User: The target is a bacterial carboxymuconolactone decarboxylase-like domain-containing protein.

Target sequence: MARIPLIEQRNQVEPGGEAAFDLIAESRGKVLGPFAALLHSPELAGRTAHLGAYIRFESGLSGEIRELAILTVARQMDCRYEWAMHVPLARKAGVREEAIIAIRAHRAPAGLTDDEAQIVGYVSQLLASHRVDEETYRALEARLGLRALVELTATAGYYGMIACTLNAFDVMPGPADERLPV

Starting binder sequence: GSEELERRKKKFEEAAQKINEKMIERFYKKMQEGLADEEFTDKDQKEVYREHKKGMERFKRKKARLRKKLFGE

In silico complex, binder last:
Amino acid sequence: MARIPLIEQRNQVEPGGEAAFDLIAESRGKVLGPFAALLHSPELAGRTAHLGAYIRFESGLSGEIRELAILTVARQMDCRYEWAMHVPLARKAGVREEAIIAIRAHRAPAGLTDDEAQIVGYVSQLLASHRVDEETYRALEARLGLRALVELTATAGYYGMIACTLNAFDVMPGPADERLPV
Amino acid sequence: GSEELERRKKKFEEAAQKINEKMIERFYKKMQEGLADEEFTDKDQKEVYREHKKGMERFKRKKARLRKKLFGE
């Protein structure tokens, strides 16, 4: 049970926040999860959804890299909702089942290919030790180029903020959704 | 008079909102059907989003042109 009311219908938003609700619905099809919580601050919610649409739908990152990063954030932040929503998306993006299992179990880099371990390691270092070592940084810059590396970094930070929202307000996935043991 | 003009504007906006909501509903259904479809990939999802975004922008431009033509705004 979430700690705050979740604003999932247009008539639930405060007067004057309807434009923000509509903006979110336009890019998402529905207002759910983190945006339903964020809509207690309509301007914030709208801007957050706008950036999220770039990251999910318009970024130059491959879907595989994007979803590896997001799953790593969800695991590192113990965010059950984010994990549940993104496991199916990761599969659609071609993320190996063995990688999902390894991330879920806190076994990375074990069970990962070298390419997967670079992404998971980069994001994990940012979140856990707050710095990326030189070897990991140089390998990813050479592999991805600077634009994609900036977008990977921003994806990790963005989903970190989303995880904070979901966790602070106890936004939980449904009983049939993918589970994350915490 | 001015009350009739306001009533006509309100009806216009309500009709446009209904079209907008149906476009959004169609987009959501496509995305949900894609998650259940074994052959639907991340690339397909991005394409559905692109088509939806283009349609929404086209609709917004058409709505703006028609509002100006009908009401001078």

Model: Every structure and binding outcome here is a prediction from modelling, not a measurement.

User: If I introduce Q45R into the starting binder, does predicted binding go down?

Model: Yes, it drops sharply. Gln45, in the binder's second helix, rests against the target's Phe57, and with arginine no reliable binding pose emerges. A longer, positive side chain may fit poorly so near the target's Arg56 and Arg66. The starting design stays.

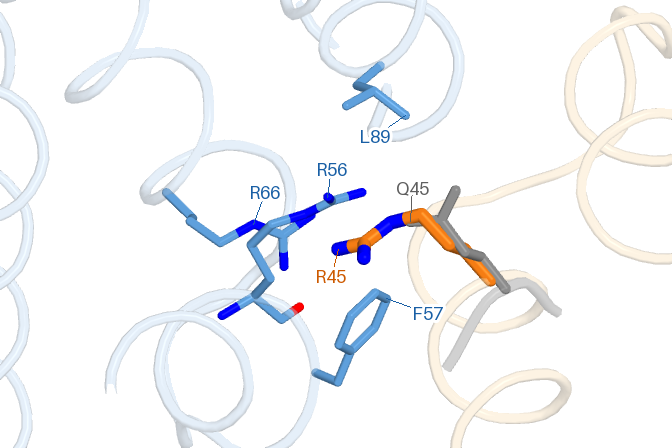
Q45R overlaid on the earlier pose near target Arg56, Phe57, Arg66 and Leu89, with the old side chain gray, the new one orange and target residues blue. Throughout, dashed lines are the polar contacts of just the one model drawn; only those that persist from model to model count as bonds in the text.

User: Does the N20L+Y28W variant show enhanced predicted affinity over the starting design?

Model: Yes, enhanced. Both positions lie in the binder's first helix. Asn20 has no lasting contact, whereas leucine lies against the target's Asp22. Trp28 keeps the tyrosine's packing on the target's Gly29 and Lys30 and also reaches Leu32. Extra buried surface probably helps, though either substitution could be responsible. Both carry forward.

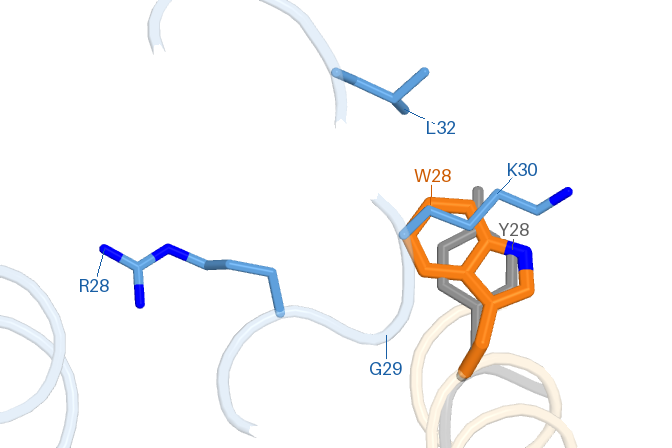
Y28W beside target Arg28, Gly29, Lys30 and Leu32.

User: Choose one label for the predicted effect of D42Q+Q45W+M56I: beneficial, detrimental, or neutral.

Model: Detrimental, severely so. In the binder's second helix, Asp42 forms a salt bridge with the target's Arg66, pairs backbones with Lys92 and packs on Ala93. Gln45 leans on the target's Phe57, and Met56 on its Glu26. The variant cannot be placed with confidence. Lost charge at 42 or crowding at 45 is plausible, but the trial separates none of the three.

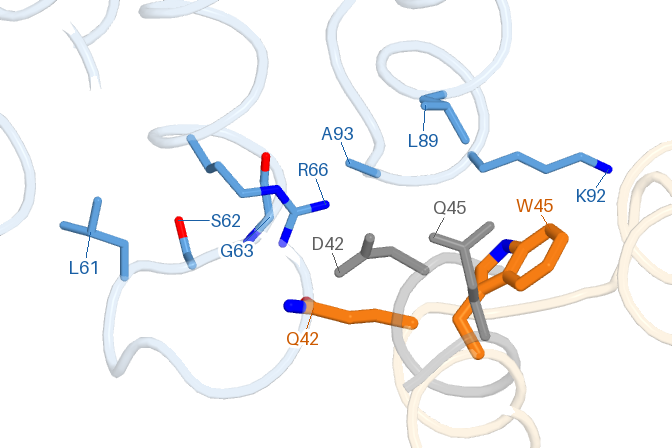
D42Q and Q45W overlaid on the earlier pose, near target Arg66, Leu89, Lys92 and Ala93.

User: Is G34A+K53H predicted to weaken or strengthen the binder's grip?

Model: It weakens it in the model. Gly34, late in the binder's first helix, makes a backbone hydrogen bond to the target's Lys92, which alanine only grazes. In the second helix, Lys53 forms a salt bridge with the target's Glu58, while the shorter, mostly uncharged histidine finds no steady partner. Either loss could matter.

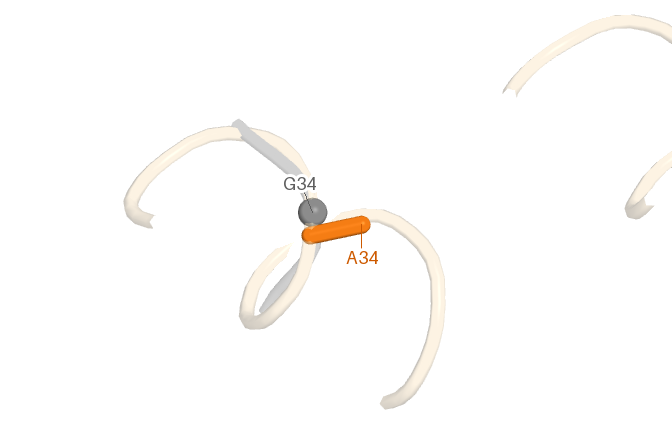
G34A, with no target residue close enough to be drawn.

User: Sort W28I+D37E into one of three predicted bins: stronger binder, weaker binder, or no change.

Model: Much weaker binder, with no dependable pose. The binder's Trp28 covers the target's Gly29, Lys30 and Leu32, and Asp37, in the loop between the binder's helices, hydrogen-bonds through its backbone to the target's Lys92. Isoleucine may be too small to replace the flat ring, although glutamate could also unsettle the loop.

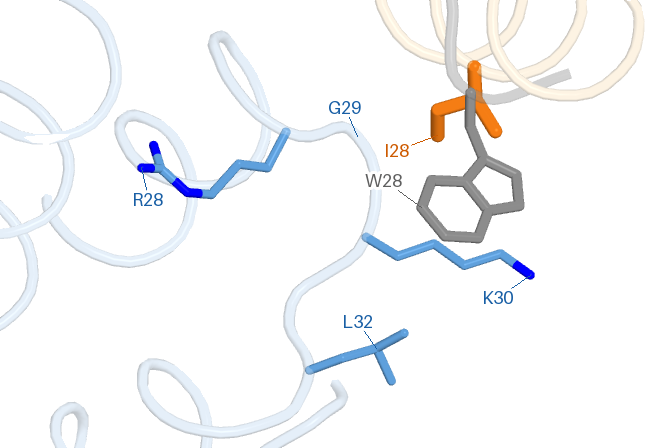
W28I beside target Arg28, Gly29, Lys30 and Leu32.

User: If I introduce D42M alone, does predicted binding go down?

Model: Yes, steeply. Methionine still packs on the target's Lys92 and Ala93, but the salt bridge to Arg66 and the backbone pairing with Lys92 both disappear. This isolates binder position 42, and suggests that nonpolar packing cannot replace the aspartate's polar interactions.

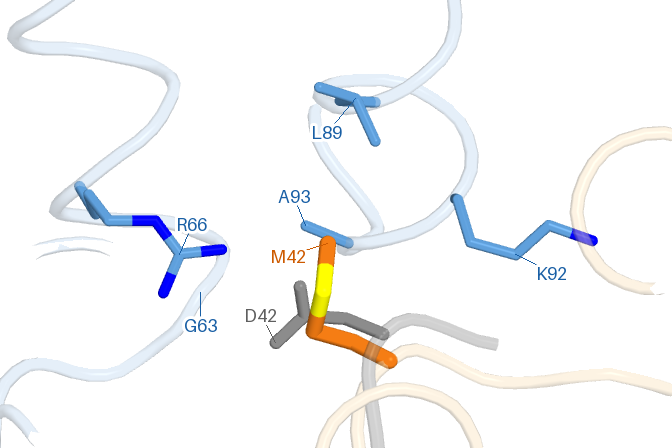
D42M among target Gly63, Arg66, Leu89, Lys92 and Ala93.

User: Does E38K+D42L show enhanced predicted affinity over the best design so far?

Model: No, greatly diminished, and the model settles on no pose. Glu38, in the binder's loop, only brushes the target's Lys92, but lysine there would bring like charges together. Leucine at 42 cannot form the salt bridge with the target's Arg66. Given the D42M result, that position may be explanation enough.

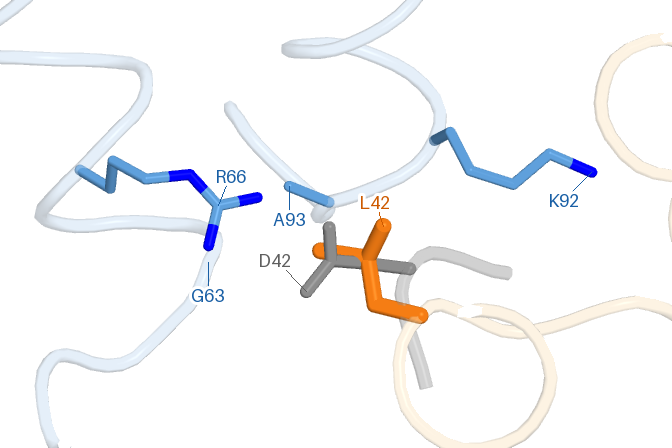
D42L near target Gly63, Arg66, Lys92 and Ala93.

User: Which label fits the prediction for Q17M+D37N: beneficial, detrimental, or neutral?

Model: Detrimental. Gln17, in the binder's first helix, packs on the target's Arg10, while methionine merely skims Arg10 and Asp22. Asn37 keeps the backbone bond to the target's Lys92 but gives up a negative charge. Elsewhere, the binder's Met31 and Gln45 leave the target's Phe57, Gly34 loses its bond to Lys92, and Asp42 sits close to the target's similarly charged Glu67. The interface seems to shift, through either substitution or both.

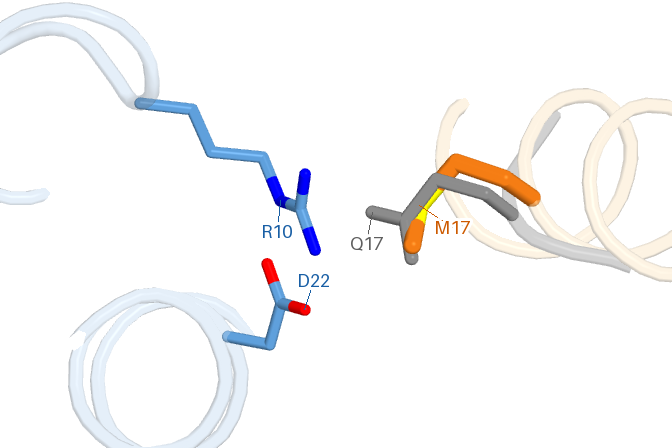
Q17M beside target Arg10 and Asp22.

User: Does F27W+M31A weaken or strengthen the modelled grip?

Model: It weakens it greatly. In the binder's first helix, Phe27 lies on the target's Arg28 and Gly29, and Met31 on its Phe57. The variant has no trustworthy pose. Tryptophan might be too bulky against that loop, or alanine might leave a gap.

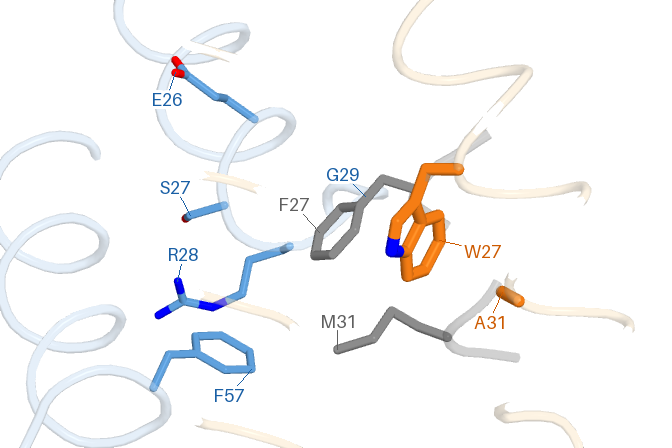
F27W and M31A overlaid on the earlier pose, near target Ser27, Arg28, Gly29 and Phe57.

User: Where does the prediction put M31L+D42M+K53R: stronger binder, weaker binder, or no change?

Model: Far weaker binder, again without a convincing pose. The original binder residues engage the target's Phe57, Arg66 and Glu58, respectively. Leucine stays nonpolar and arginine stays positive, but D42M is already very damaging alone, so this trial says little about the other two.

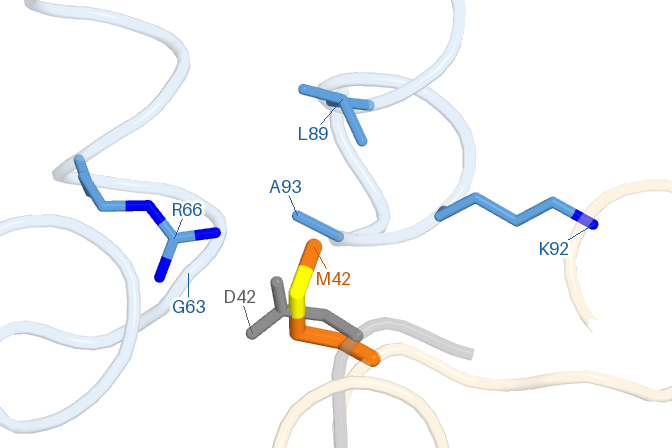
D42M overlaid on the earlier pose, near target Arg66, Leu89, Lys92 and Ala93.

User: If I introduce K60Y, is binding expected to go down?

Model: Yes, by a wide margin. Lys60, further along the binder's second helix, forms a salt bridge with the target's Glu26. With tyrosine, no reliable complex is predicted. That acidic side chain apparently favors a flexible, positive partner over a neutral ring.

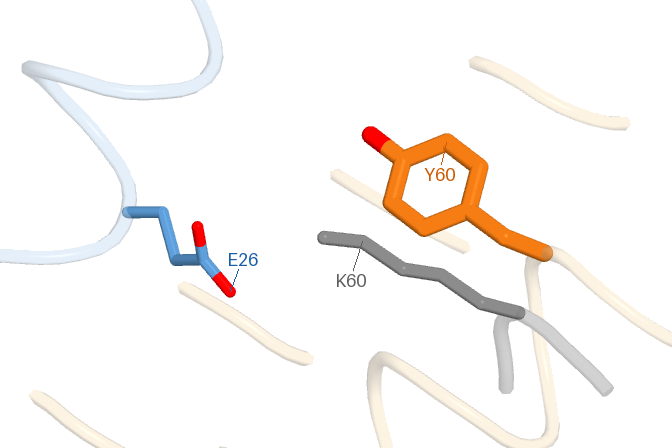
K60Y beside target Glu26.

User: Does F27Y show enhanced predicted affinity over the best design so far?

Model: Yes, enhanced. The binder's Phe27 packs on the target's Arg28 and Gly29. Tyrosine packs on Ser27 and Gly29 and adds a hydrogen bond to the target's Ser27 backbone. The hydroxyl probably accounts for the gain, which comes even though the binder's Met31 leaves Phe57 and Gly34 loses its bond to Lys92. F27Y carries forward.

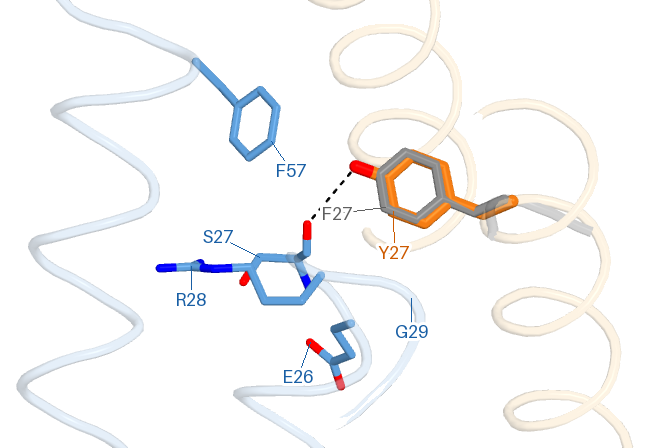
F27Y among target Glu26, Ser27, Arg28, Gly29 and Phe57.

User: Label the predicted effect of F40Y+D42N: beneficial, detrimental, or neutral.

Model: Strongly detrimental. Phe40, in the binder's loop, makes a backbone hydrogen bond to the target's Lys92, which tyrosine hardly contacts. Asn42 keeps the aspartate's contacts with the target's Lys92 and Ala93, but the Arg66 salt bridge becomes an ordinary hydrogen bond. The binder's Tyr27 also stops packing on Ser27, and Lys46 on Phe57. This hints that the charge at 42 matters, though F40Y may share the blame.

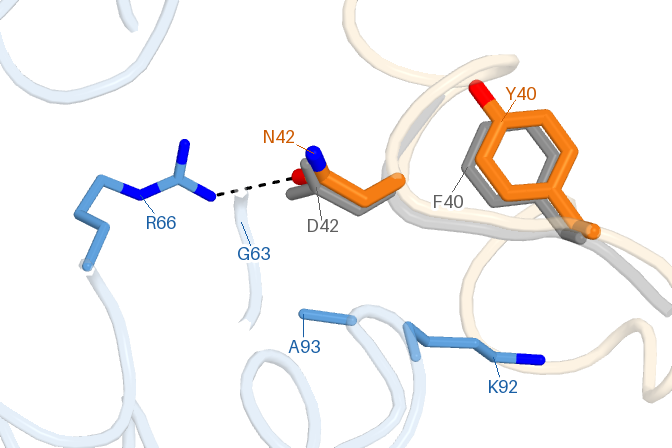
D42N and F40Y near target Gly63, Arg66, Lys92 and Ala93.

User: Is L35V+K46R expected to weaken or strengthen the grip?

Model: The prediction is that it weakens it. Val35, ending the binder's first helix, keeps leucine's backbone bond to the target's Lys92. Arg46, like the lysine, packs on the target's Phe57 near the positive Arg66, and it adds hydrogen bonds to the target's Arg56 and Ser59 backbones. The binder's Met31 and Gly34 even regain their contacts. These gains do not explain the decline, though valine's poor fit to helices might contribute.

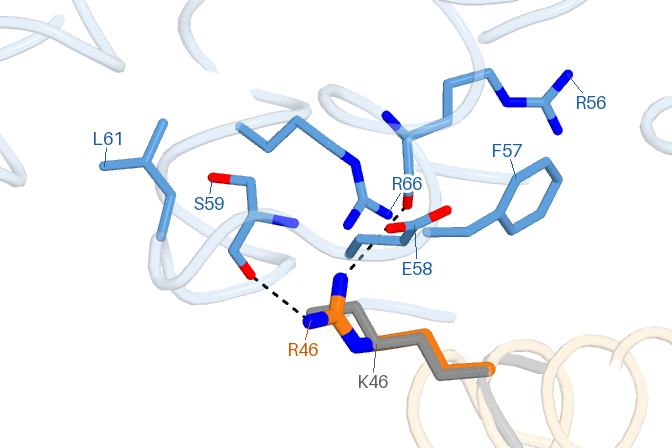
K46R near target Arg56, Phe57, Ser59 and Arg66.

User: Sort E21Y+Y27R+E38Y by predicted result: stronger binder, weaker binder, or no change.

Model: Much weaker binder, with no credible pose. The binder's Glu21, in the first helix, and Glu38 make only glancing contact with the target's Arg10 and Lys92, respectively, while Tyr27 bonds to Ser27 and packs on Gly29. Losing that ring is a plausible cause, but so is removing negative charge near positive target residues.

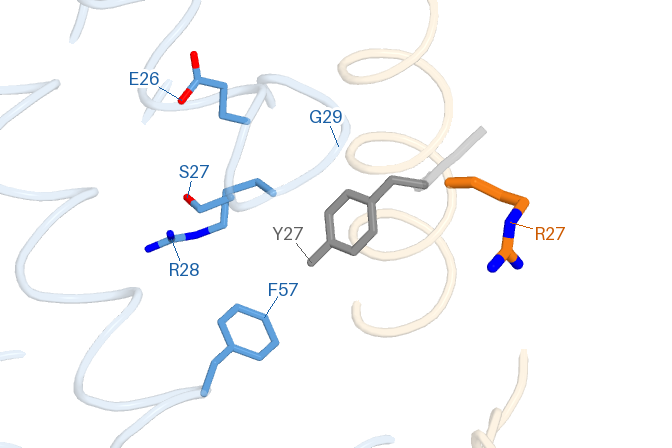
Y27R overlaid on the earlier pose, near target Ser27, Arg28, Gly29 and Phe57.

User: If I introduce W28R, does modelled binding go down?

Model: Yes, it drops. Arginine packs on the target's Gly29 and Lys30, just as tryptophan does in the best design so far, so the contacts alone do not explain it. A broad ring probably covers this loop better than a flexible chain carrying positive charge toward Lys30.

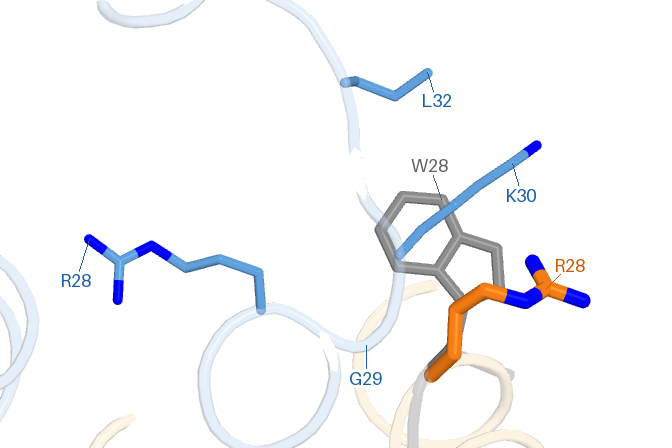
W28R beside target Arg28, Gly29, Lys30 and Leu32.

User: Does M23I+F40W+M56I show enhanced predicted affinity over the best design so far?

Model: Yes, enhanced. Position 23, in the binder's first helix, has no steady target contact either way, and Ile56 packs on the target's Glu26 as methionine does. Trp40 keeps the backbone bond to the target's Lys92 and now packs on it too. A large ring suits lysine's long carbon chain, making F40W a plausible but unisolated cause. All three carry forward, so M56I is evidently tolerated here despite appearing in the third trial.

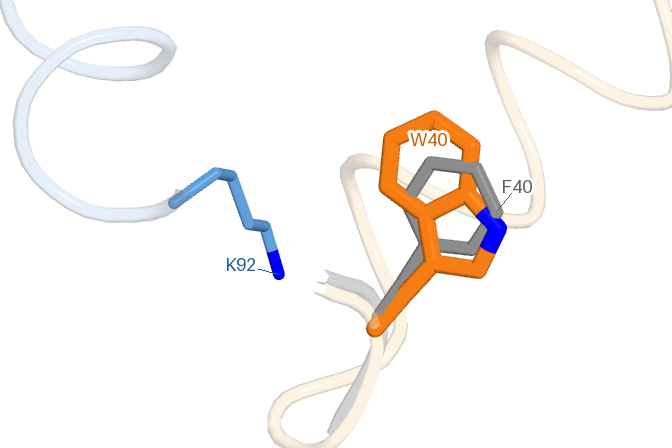
F40W beside target Lys92.

User: Choose a label for the predicted effect of Y49N+K53Q: beneficial, detrimental, or neutral.

Model: Heavily detrimental. Tyr49, in the binder's second helix, packs on the target's Ser27, Phe57 and Glu58 and hydrogen-bonds to Glu58, which also forms the salt bridge with the binder's Lys53. The variant lacks both ring and charge, and no pose is well supported. Their separate costs are unknown.

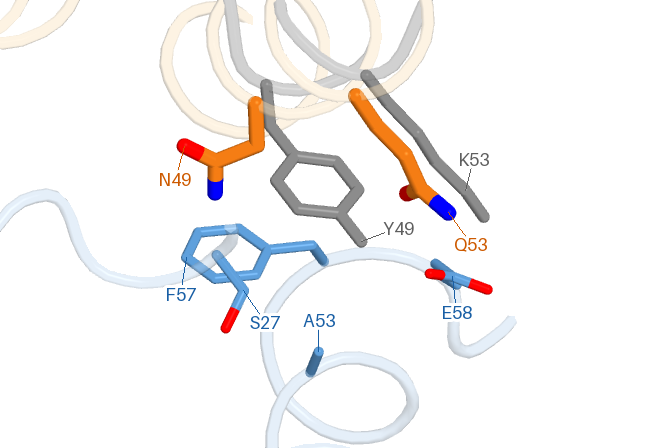
Y49N and K53Q overlaid on the earlier pose, near target Ser27, Ala53, Phe57 and Glu58.

User: Which design comes out best overall?

Model: The one carrying N20L+M23I+F27Y+Y28W+F40W+M56I. It is predicted to bind far better than the start, with a confidently modelled interface.

Final sequence: GSEELERRKKKFEEAAQKILEKIIERYWKKMQEGLADEEWTDKDQKEVYREHKKGIERFKRKKARLRKKLFGE

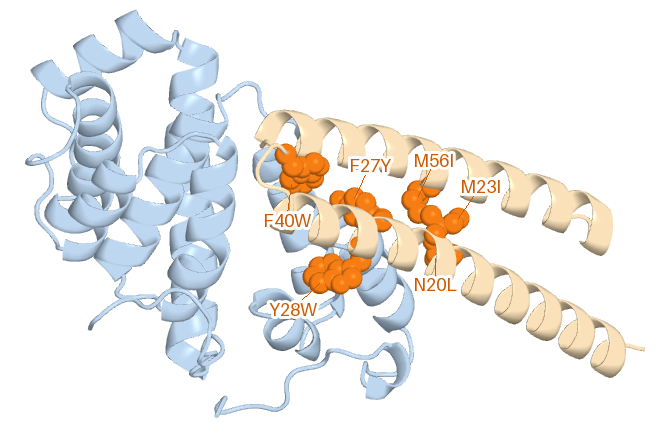
The whole final complex, with the target pale blue, the binder pale orange and side chains that differ from the start as orange spheres.

User: What does this target want from a binder?

Model: The predictions favor aromatic rings against the target's stretch from Ser27 to Leu32: tyrosine at binder position 27, where it can bond to the backbone, and tryptophan at 28. Nearby, the binder's Ile24 packs on Ala25, Glu26 and Gly29, and its Gln17 hydrogen-bonds to Arg10 and Asp22.

They also favor matched charges. Binder Asp42 faces the target's Arg66, and every variant replacing it fares far worse. Binder Lys60 faces Glu26, and Lys53 faces Glu58, though Lys53 is never changed alone.

The target's Lys92 is held by backbone bonds from binder residues 34, 35, 37, 40 and 42, with Leu35 and Trp40 packing against it. Its Phe57 is covered by the binder's Gln45, Lys46 and Tyr49, while binder His52 and Ile56 meet Glu26.

The predictions argue against arginine at binder positions 28 and 45, and against uncharged replacements like methionine at 42 or tyrosine at 60. Less certainly, since the evidence comes from combined substitutions, they discourage smaller side chains at 28 and 49.